# Mutating an antibody Fv against MK0666

The antibody Fv covered a surface of helices and loops on the UPF0305 protein MK0666 from Methanopyrus kandleri, where acidic side chains lie among arginines and a few hydrophobic residues. All structures and binding effects described here were predicted by computation, and none was measured.

Target sequence: MLRRDAWRQARFVHPRSYREKILRSLFFALTARINQMRRLDPEEYPEDPIEGYDRFLEIVREYAEDPDYDSPLLLLYESLSAAYAIFLRGEPVHPPGTEFPGVGKVRRTDDCYYCPIKERREDQPGSFCTLCPAEQDPEVVS

Starting design: VH: QITLKESGPTLVKPTQTLTLTCTVSGFLLTDYAMNWIRQPPGKALEWLGVIDSDDDKYYNAAFMSRLTITKDNSKNQVVLTMNNMDPVDTATYYCARQHAKPDRRFFLYWGQGTLVTVSS VL: DIQMTQSPSSLSASVGDRVTITCKASQDIKKKLAWYQQKPGKAPKLLIYDASKRFTGVPDRFSGSGYGTDFTFTISSLQPEDIATYFCQQYDNSRWTFGQGTKLEIK

Predicted starting complex, target first:
Amino acid sequence: MLRRDAWRQARFVHPRSYREKILRSLFFALTARINQMRRLDPEEYPEDPIEGYDRFLEIVREYAEDPDYDSPLLLLYESLSAAYAIFLRGEPVHPPGTEFPGVGKVRRTDDCYYCPIKERREDQPGSFCTLCPAEQDPEVVS
Amino acid sequence: QITLKESGPTLVKPTQTLTLTCTVSGFLLTDYAMNWIRQPPGKALEWLGVIDSDDDKYYNAAFMSRLTITKDNSKNQVVLTMNNMDPVDTATYYCARQHAKPDRRFFLYWGQGTLVTVSS
Amino acid sequence: DIQMTQSPSSLSASVGDRVTITCKASQDIKKKLAWYQQKPGKAPKLLIYDASKRFTGVPDRFSGSGYGTDFTFTISSLQPEDIATYFCQQYDNSRWTFGQGTKLEIK
């Protein structure tokens, strides 16, 4: 198990640079996803119950209540990107190629998406990992 | 308005190579996987292959030795190339857009189809 | 490959009749089954997805049921415009396979 402490220490190398790298990757994903959402074909999405939507809203509330989070607009954009990825595309919240320095990358195979940090993050308040289609990367060990 | 239209030769001689083009409008090929499916006269539909939004290709094993699918995102075109045609390959050939969700990979939009006859 | 066995291959019925068509998968495909209508010289048109859900704009007389390997498509009251070939398609894996079709005619 890659422990939470080891993951936090990977951020230690350059916390501002690490966070900025994640935010840049999310910004590009958000931009691409917003453009895809504007091209959404509503005929592909007949009225259906959305499995996991109630849990998604709970996570958004947990994220909004985080005292370290101070941007309502960024919360909205991140939440919309996550909803689109999870519910409309079946894609990981962090796009393939997203780096977690010192840990690994989100990667895709023919059949599956793998996330290097899912096991570590999924029990944290405000984490979308329990709804994310990516699985824990088995090659990333603690 | 979403449209798909197959074009290409309607008559091909045995051993020749078939090239069919699917021209799409109303959506981007970078957003959807595109499939080729054929229907021999009076028989069931057969899936031939797919090219996804990221240009990864997957082919039906029965045809993969003589089948190539390519696309040009800027021209909104998906191209099927099938070598060494035989009279048993006589069929109506369709392109179809795959549903965007992985657990719902049925086909909502189809081209009108083009009949290809293989005979000498 | 997942074999889709459809029956009957043809069916003749009167306007107003209840029509039933079945599809059997050679292995468990859960609910990953669609039903299509195909009129002569036309591309297939989606009617039912996920075994039982009507697609947008599809009349209520069309319905589907089933899970696993055995699936049923029903037209509750046949109309003259329902003359077509109907077929199922599985999408549980990446090698899509189709039933051979049921040709529906009016008596």

Residues are numbered sequentially along each chain. Initially, CDR-H3 reached target E44 and the F87 to G90 segment, CDR-H1 and CDR-H2 formed salt bridges to target R39 and R108, and the light chain lay beside target P46 and D48.

## Round 1

Heavy-chain A100N was paired with light-chain Y49P. The CDR-H3 alanine had touched target R89 and hydrogen-bonded through its backbone to E44, while the framework tyrosine had contacted target P46 and D48. The modelled interface deteriorated. No reliable pose emerged, and neither mutation could be singled out.

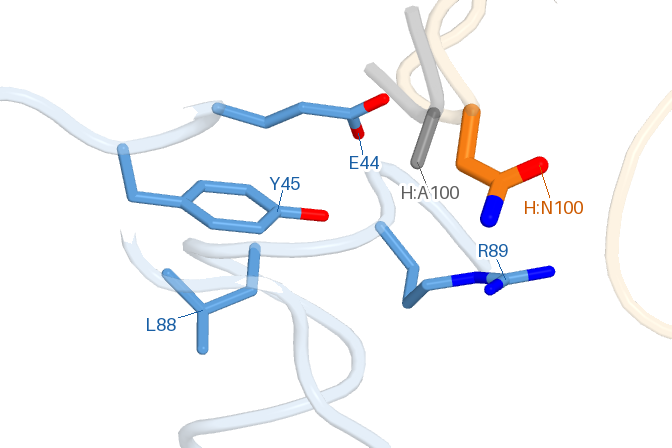
Heavy-chain A100N is shown with the old side chain in gray, the new one in orange, and target E44, Y45, L88 and R89 in blue. In every panel, a dashed line is a polar contact in that particular model; the text goes by what most predictions agree on, which may be fewer bonds.

## Round 2

Heavy-chain K101N replaced a CDR-H3 lysine that touched target L88 and hydrogen-bonded to the F87 backbone, and light-chain F55Q replaced a CDR-L2 ring resting against target E43 and P46. Predicted binding was essentially unchanged, and the starting design was kept. The new contacts were uncertain.

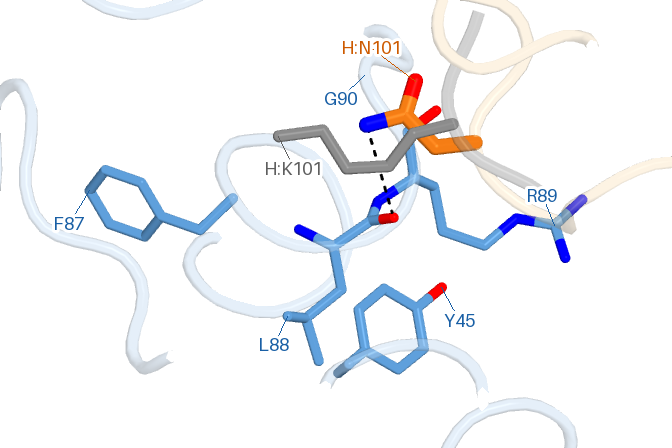
Heavy-chain K101N is shown beside target F87, L88 and R89.

## Round 3

Heavy-chain M34V in CDR-H1 and F107L in CDR-H3 altered residues with no persistent target contact. The calculation disfavored the pair. Contacts offered no explanation, although the smaller side chains may have supported the loops less well.

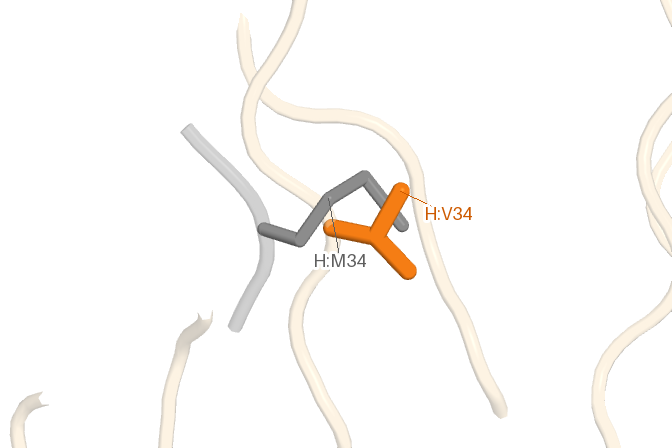
Heavy-chain M34V is shown with no target residue nearby.

## Round 4

Heavy-chain K101N was made alone, again replacing the lysine beside target F87 and L88. The variant was a poorer predicted binder and could not be placed reliably. Light-chain F55Q may therefore have offset a cost in round 2.

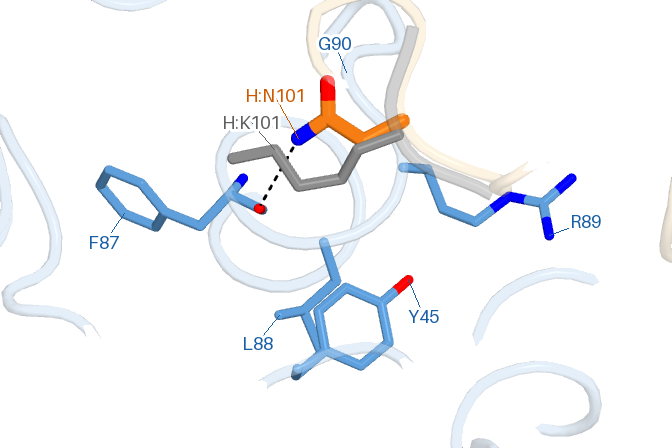
Heavy-chain K101N appears with target Y45 and F87 to G90.

## Round 5

Light-chain K53V and F55K changed the CDR-L2 lysine bridged to target D48 and the phenylalanine against target E43 and P46. This design probably underperformed in silico. Loss of the salt bridge was a plausible cause, but no dependable pose supported it.

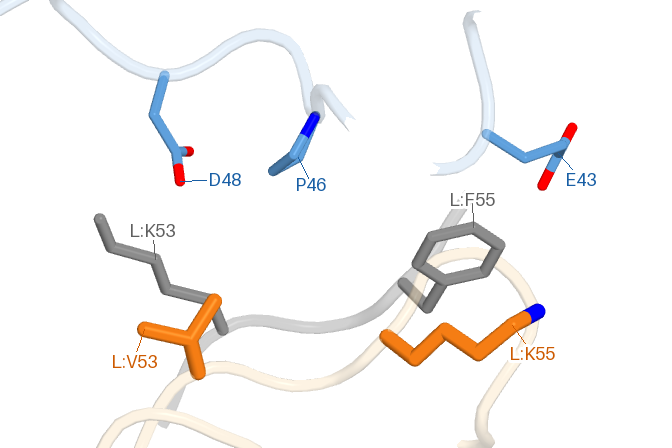
Light-chain K53V and F55K are shown near target E43, P46 and D48.

## Round 6

Heavy-chain A100Y and K101M replaced the alanine beside target E44 and R89 and the lysine beside target F87 and L88. The combination was computed to be unfavorable. Its geometry was unresolved; tyrosine may have crowded the site, or methionine may have lacked a needed hydrogen-bond donor.

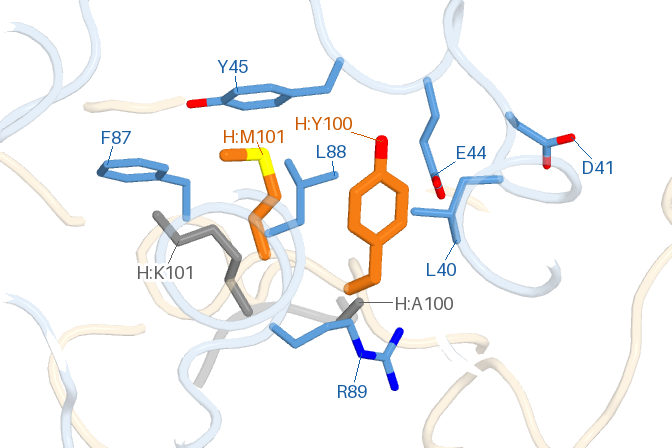
Heavy-chain A100Y and K101M appear among target E44, Y45, F87, L88 and R89.

## Round 7

Heavy-chain K101N was combined with P102K, changing the lysine at target F87 and L88 and the proline against target G90. The modelled interface improved greatly, and this became the running best.

The asparagine hydrogen-bonded to the target F87 and L88 backbone. The new lysine formed a salt bridge with target E91 and a backbone-to-backbone hydrogen bond with R89, despite that arginine's like charge. Since K101N alone had been disfavored, the gain pointed to P102K, plausibly because lysine offers both a positive charge and the backbone NH that proline lacks.

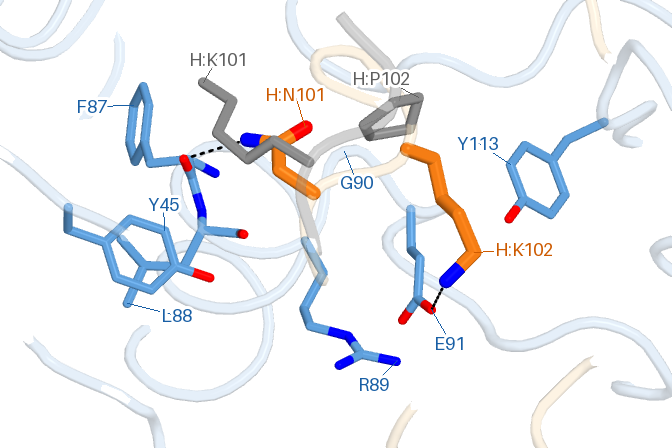
Heavy-chain K101N and P102K are shown along target F87 to E91.

## Round 8

Heavy-chain D52E lengthened a CDR-H2 aspartate bridged to target R108, and heavy-chain N101Y replaced the asparagine bonded to target F87 and L88. The calculation showed no clear preference, so neither was retained. In a shifted pose, glutamate kept the bridge and tyrosine lay against target Y45, P46 and L88, perhaps trading hydrogen bonds for packing.

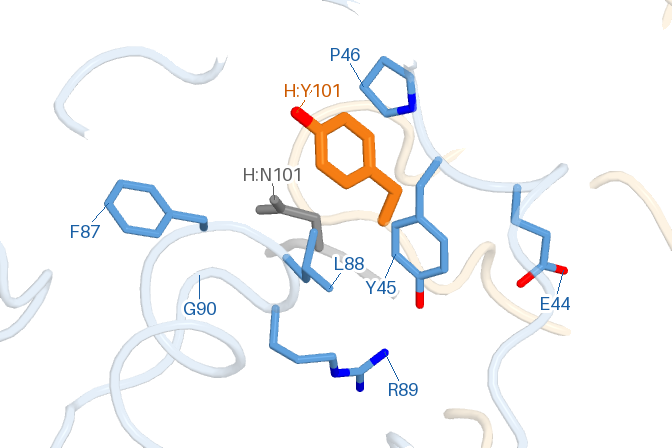
Heavy-chain N101Y is shown with target Y45, P46 and L88.

## Round 9

Heavy-chain K102P and D103S replaced the lysine engaging target R89 and E91 and an aspartate that grazed target G90. The result was a far poorer predicted binder. Proline touched target Y113, while serine made no lasting contact. Losing the lysine's backbone bond and salt bridge was the likely cause, although D103S was not tested separately.

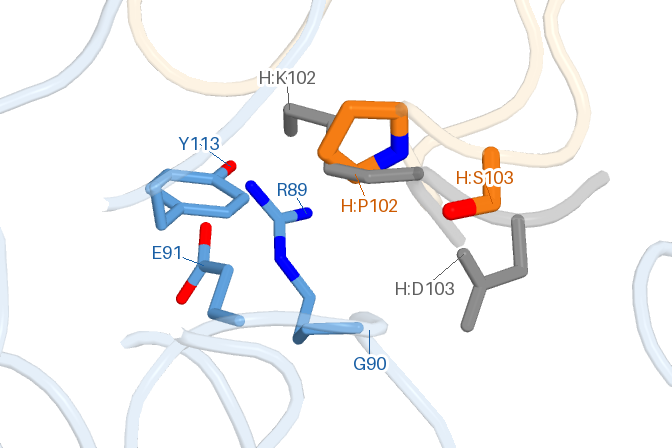
Heavy-chain K102P and D103S appear near target R89, G90, E91 and Y113.

## Round 10

Heavy-chain A100P and N101R changed the alanine at target E44 and R89 and the asparagine at target F87 to R89. The pair slightly outperformed the running best in silico and was carried forward. Proline touched target L40 and made a backbone hydrogen bond to R89. Arginine bonded to the target I86 and F87 backbone, a reach that its long side chain probably allowed.

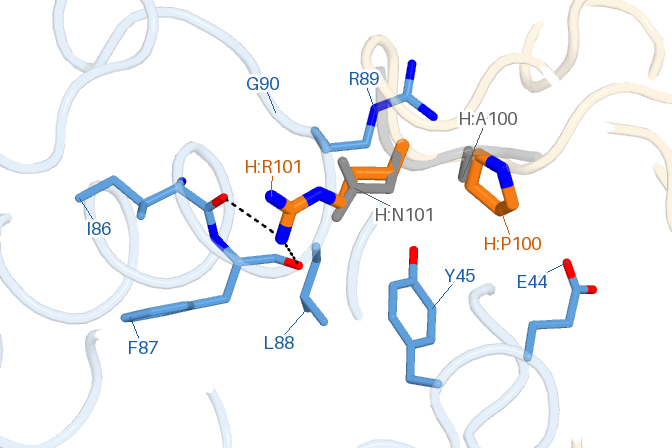
Heavy-chain A100P and N101R are shown with target E44, Y45 and I86 to G90.

## Round 11

Heavy-chain R101N reverted only the arginine bonded to target I86 and F87. The modelled interface deteriorated slightly. Asparagine kept the bond to target F87 and the packing against L88 and R89, but did not bond to I86, suggesting a modest advantage for the longer donor.

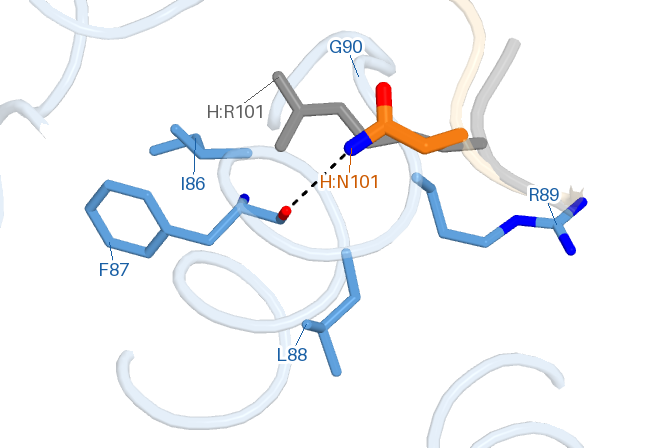
Heavy-chain R101N is shown along target I86 to G90.

## Round 12

Heavy-chain Y32L replaced a CDR-H1 tyrosine in marginal contact with target L40 and E44. Slightly favored by the calculation, it entered the running best. Leucine only brushed target R89, so the benefit may have been indirect: heavy-chain K102 regained the salt bridge to target E91 that it had lost in round 10.

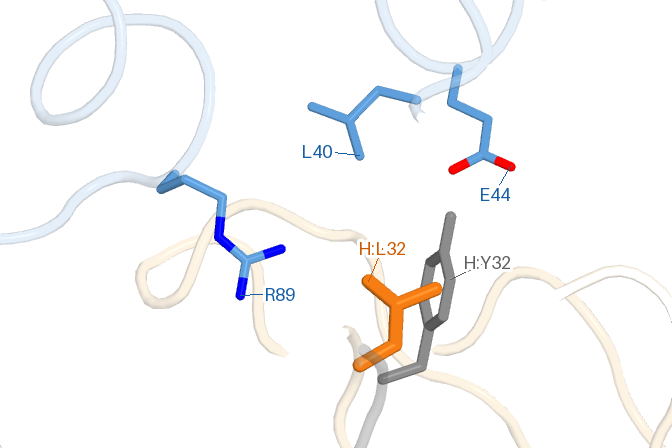
Heavy-chain Y32L appears near target L40, E44 and R89.

## Round 13

Heavy-chain H99N and P100E replaced a CDR-H3 histidine that touched target Y45 and bonded to the E44 backbone, and the proline contacting target L40, Y45 and R89. They were computed to be strongly unfavorable. No trustworthy pose was obtained; possible causes included lost histidine contacts and a carboxylate placed near target E44.

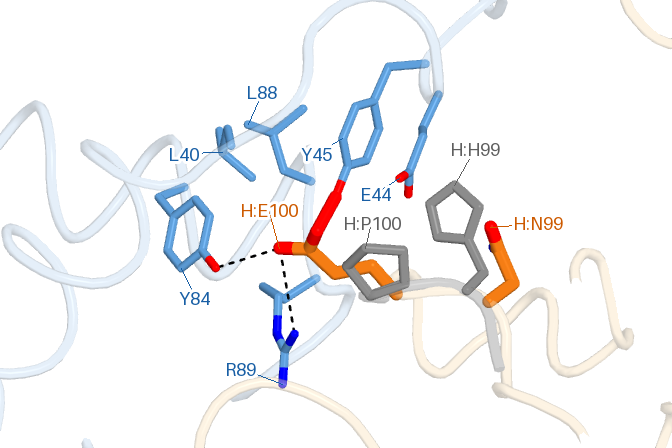
Heavy-chain H99N and P100E are shown among target L40, E44, Y45 and R89.

## Round 14

Heavy-chain R101L accompanied light-chain S94H. The arginine had touched target Y45, L88 and R89 and bonded to the F87 backbone, while the CDR-L3 serine had hydrogen-bonded to target D111. The variant underperformed markedly in silico, and its placement was uncertain. Leucine's side chain cannot donate a hydrogen bond, and histidine may have been too bulky, but the effects were not separated.

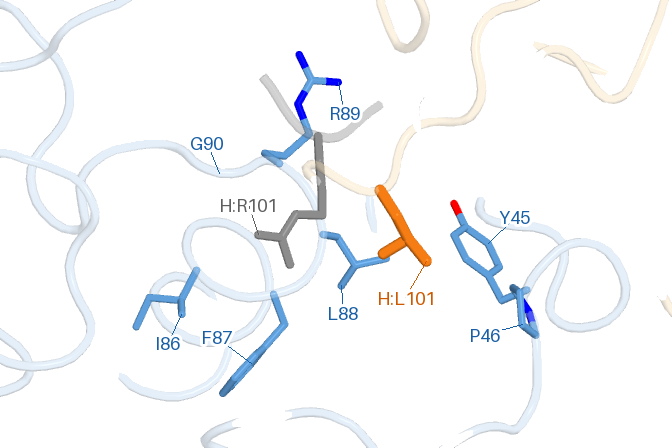
Heavy-chain R101L is shown beside target Y45, F87, L88 and R89.

## Round 15

Heavy-chain P100A replaced the proline that lay against target L40 and Y45 and bonded to R89. Predicted binding hardly changed, and proline was kept. Alanine preserved the backbone bond without the packing, suggesting that the ring contributed little, although new light-chain contacts with target D110 may have compensated.

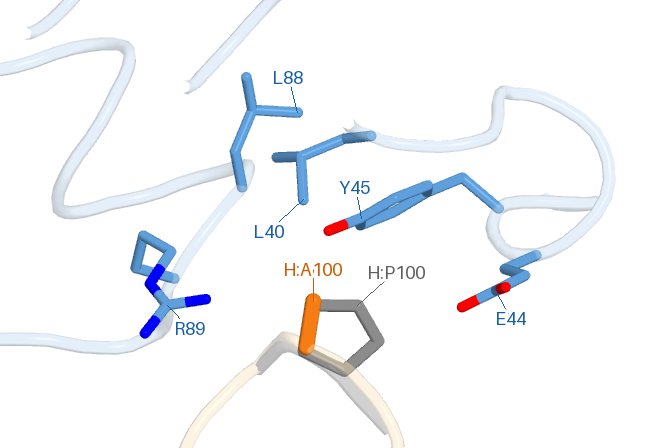
Heavy-chain P100A appears with target L40, Y45 and R89.

## Round 16

Heavy-chain K102P alone replaced the lysine bonded to the target R89 backbone and bridged to E91. The calculation strongly disfavored it. Proline merely grazed target R89 and G90, and heavy-chain D52 and D56 lost their bridges to target R108. This supported the reading of round 7, without distinguishing the role of the backbone NH from that of the charge.

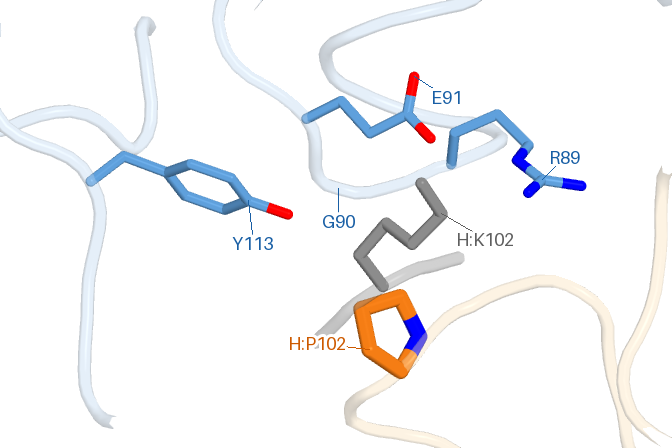
Heavy-chain K102P is shown near target R89, G90, E91 and Y113.

## Round 17

Heavy-chain R101K and K102P restored the starting residues in place of the arginine at target Y45 and F87 to R89 and the lysine at target R89 and E91. The modelled interface deteriorated sharply. Heavy-chain K101 still bonded to the target F87 backbone, but proline only rested against target G90, again suggesting that the main loss arose at heavy-chain position 102.

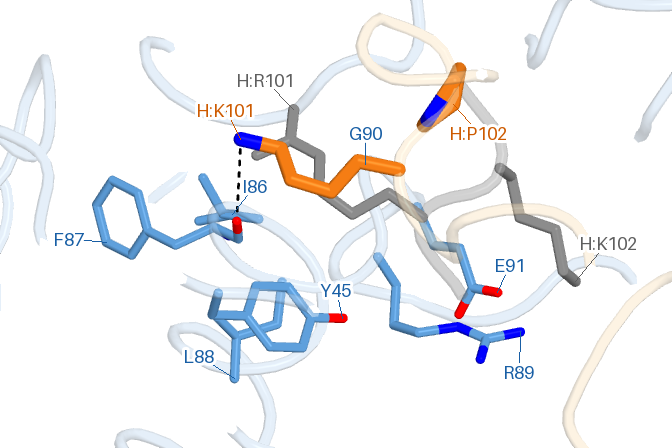
Heavy-chain R101K and K102P are shown with target Y45 and I86 to E91.

## The final design and what the predictions favor

The best design overall came from round 12 and carried heavy-chain Y32L, A100P, K101R and P102K, with the light chain unchanged. It was a far better predicted binder than the starting design, and its interface was modelled with moderate confidence.

Final design: VH: QITLKESGPTLVKPTQTLTLTCTVSGFLLTDLAMNWIRQPPGKALEWLGVIDSDDDKYYNAAFMSRLTITKDNSKNQVVLTMNNMDPVDTATYYCARQHPRKDRRFFLYWGQGTLVTVSS VL: DIQMTQSPSSLSASVGDRVTITCKASQDIKKKLAWYQQKPGKAPKLLIYDASKRFTGVPDRFSGSGYGTDFTFTISSLQPEDIATYFCQQYDNSRWTFGQGTKLEIK

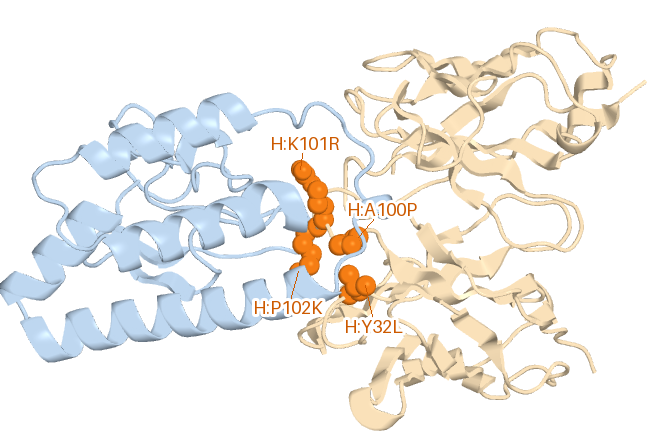
The final complex is shown with the target in pale blue, the binder in pale orange and the mutated side chains as orange spheres.

CDR-H3 carried the center of the modelled interface. Around it, heavy-chain D31 paired with target R39, heavy-chain D52 and D56 with target R108, and heavy-chain R97 and R104 with target E44 and E47. Light-chain Y49 and F55 covered target P46, and light-chain S94 bonded to target D111, although none of these surrounding positions was tested alone.

The predictions most clearly favored lysine at heavy-chain position 102, where the backbone could bond to target R89 and the side chain could reach E91. At heavy-chain 101 they favored a long hydrogen-bond donor facing the target backbone near F87, with arginine slightly ahead of asparagine. Compact proline or alanine served about equally at heavy-chain 100, and leucine was slightly preferred to tyrosine at heavy-chain 32.

The clearest residue to avoid was proline at heavy-chain 102. The calculations also disfavored larger or polar side chains at heavy-chain 100 and the replacements tried at heavy-chain M34, H99 and F107 and light-chain Y49 and S94, although this evidence came only from paired mutations.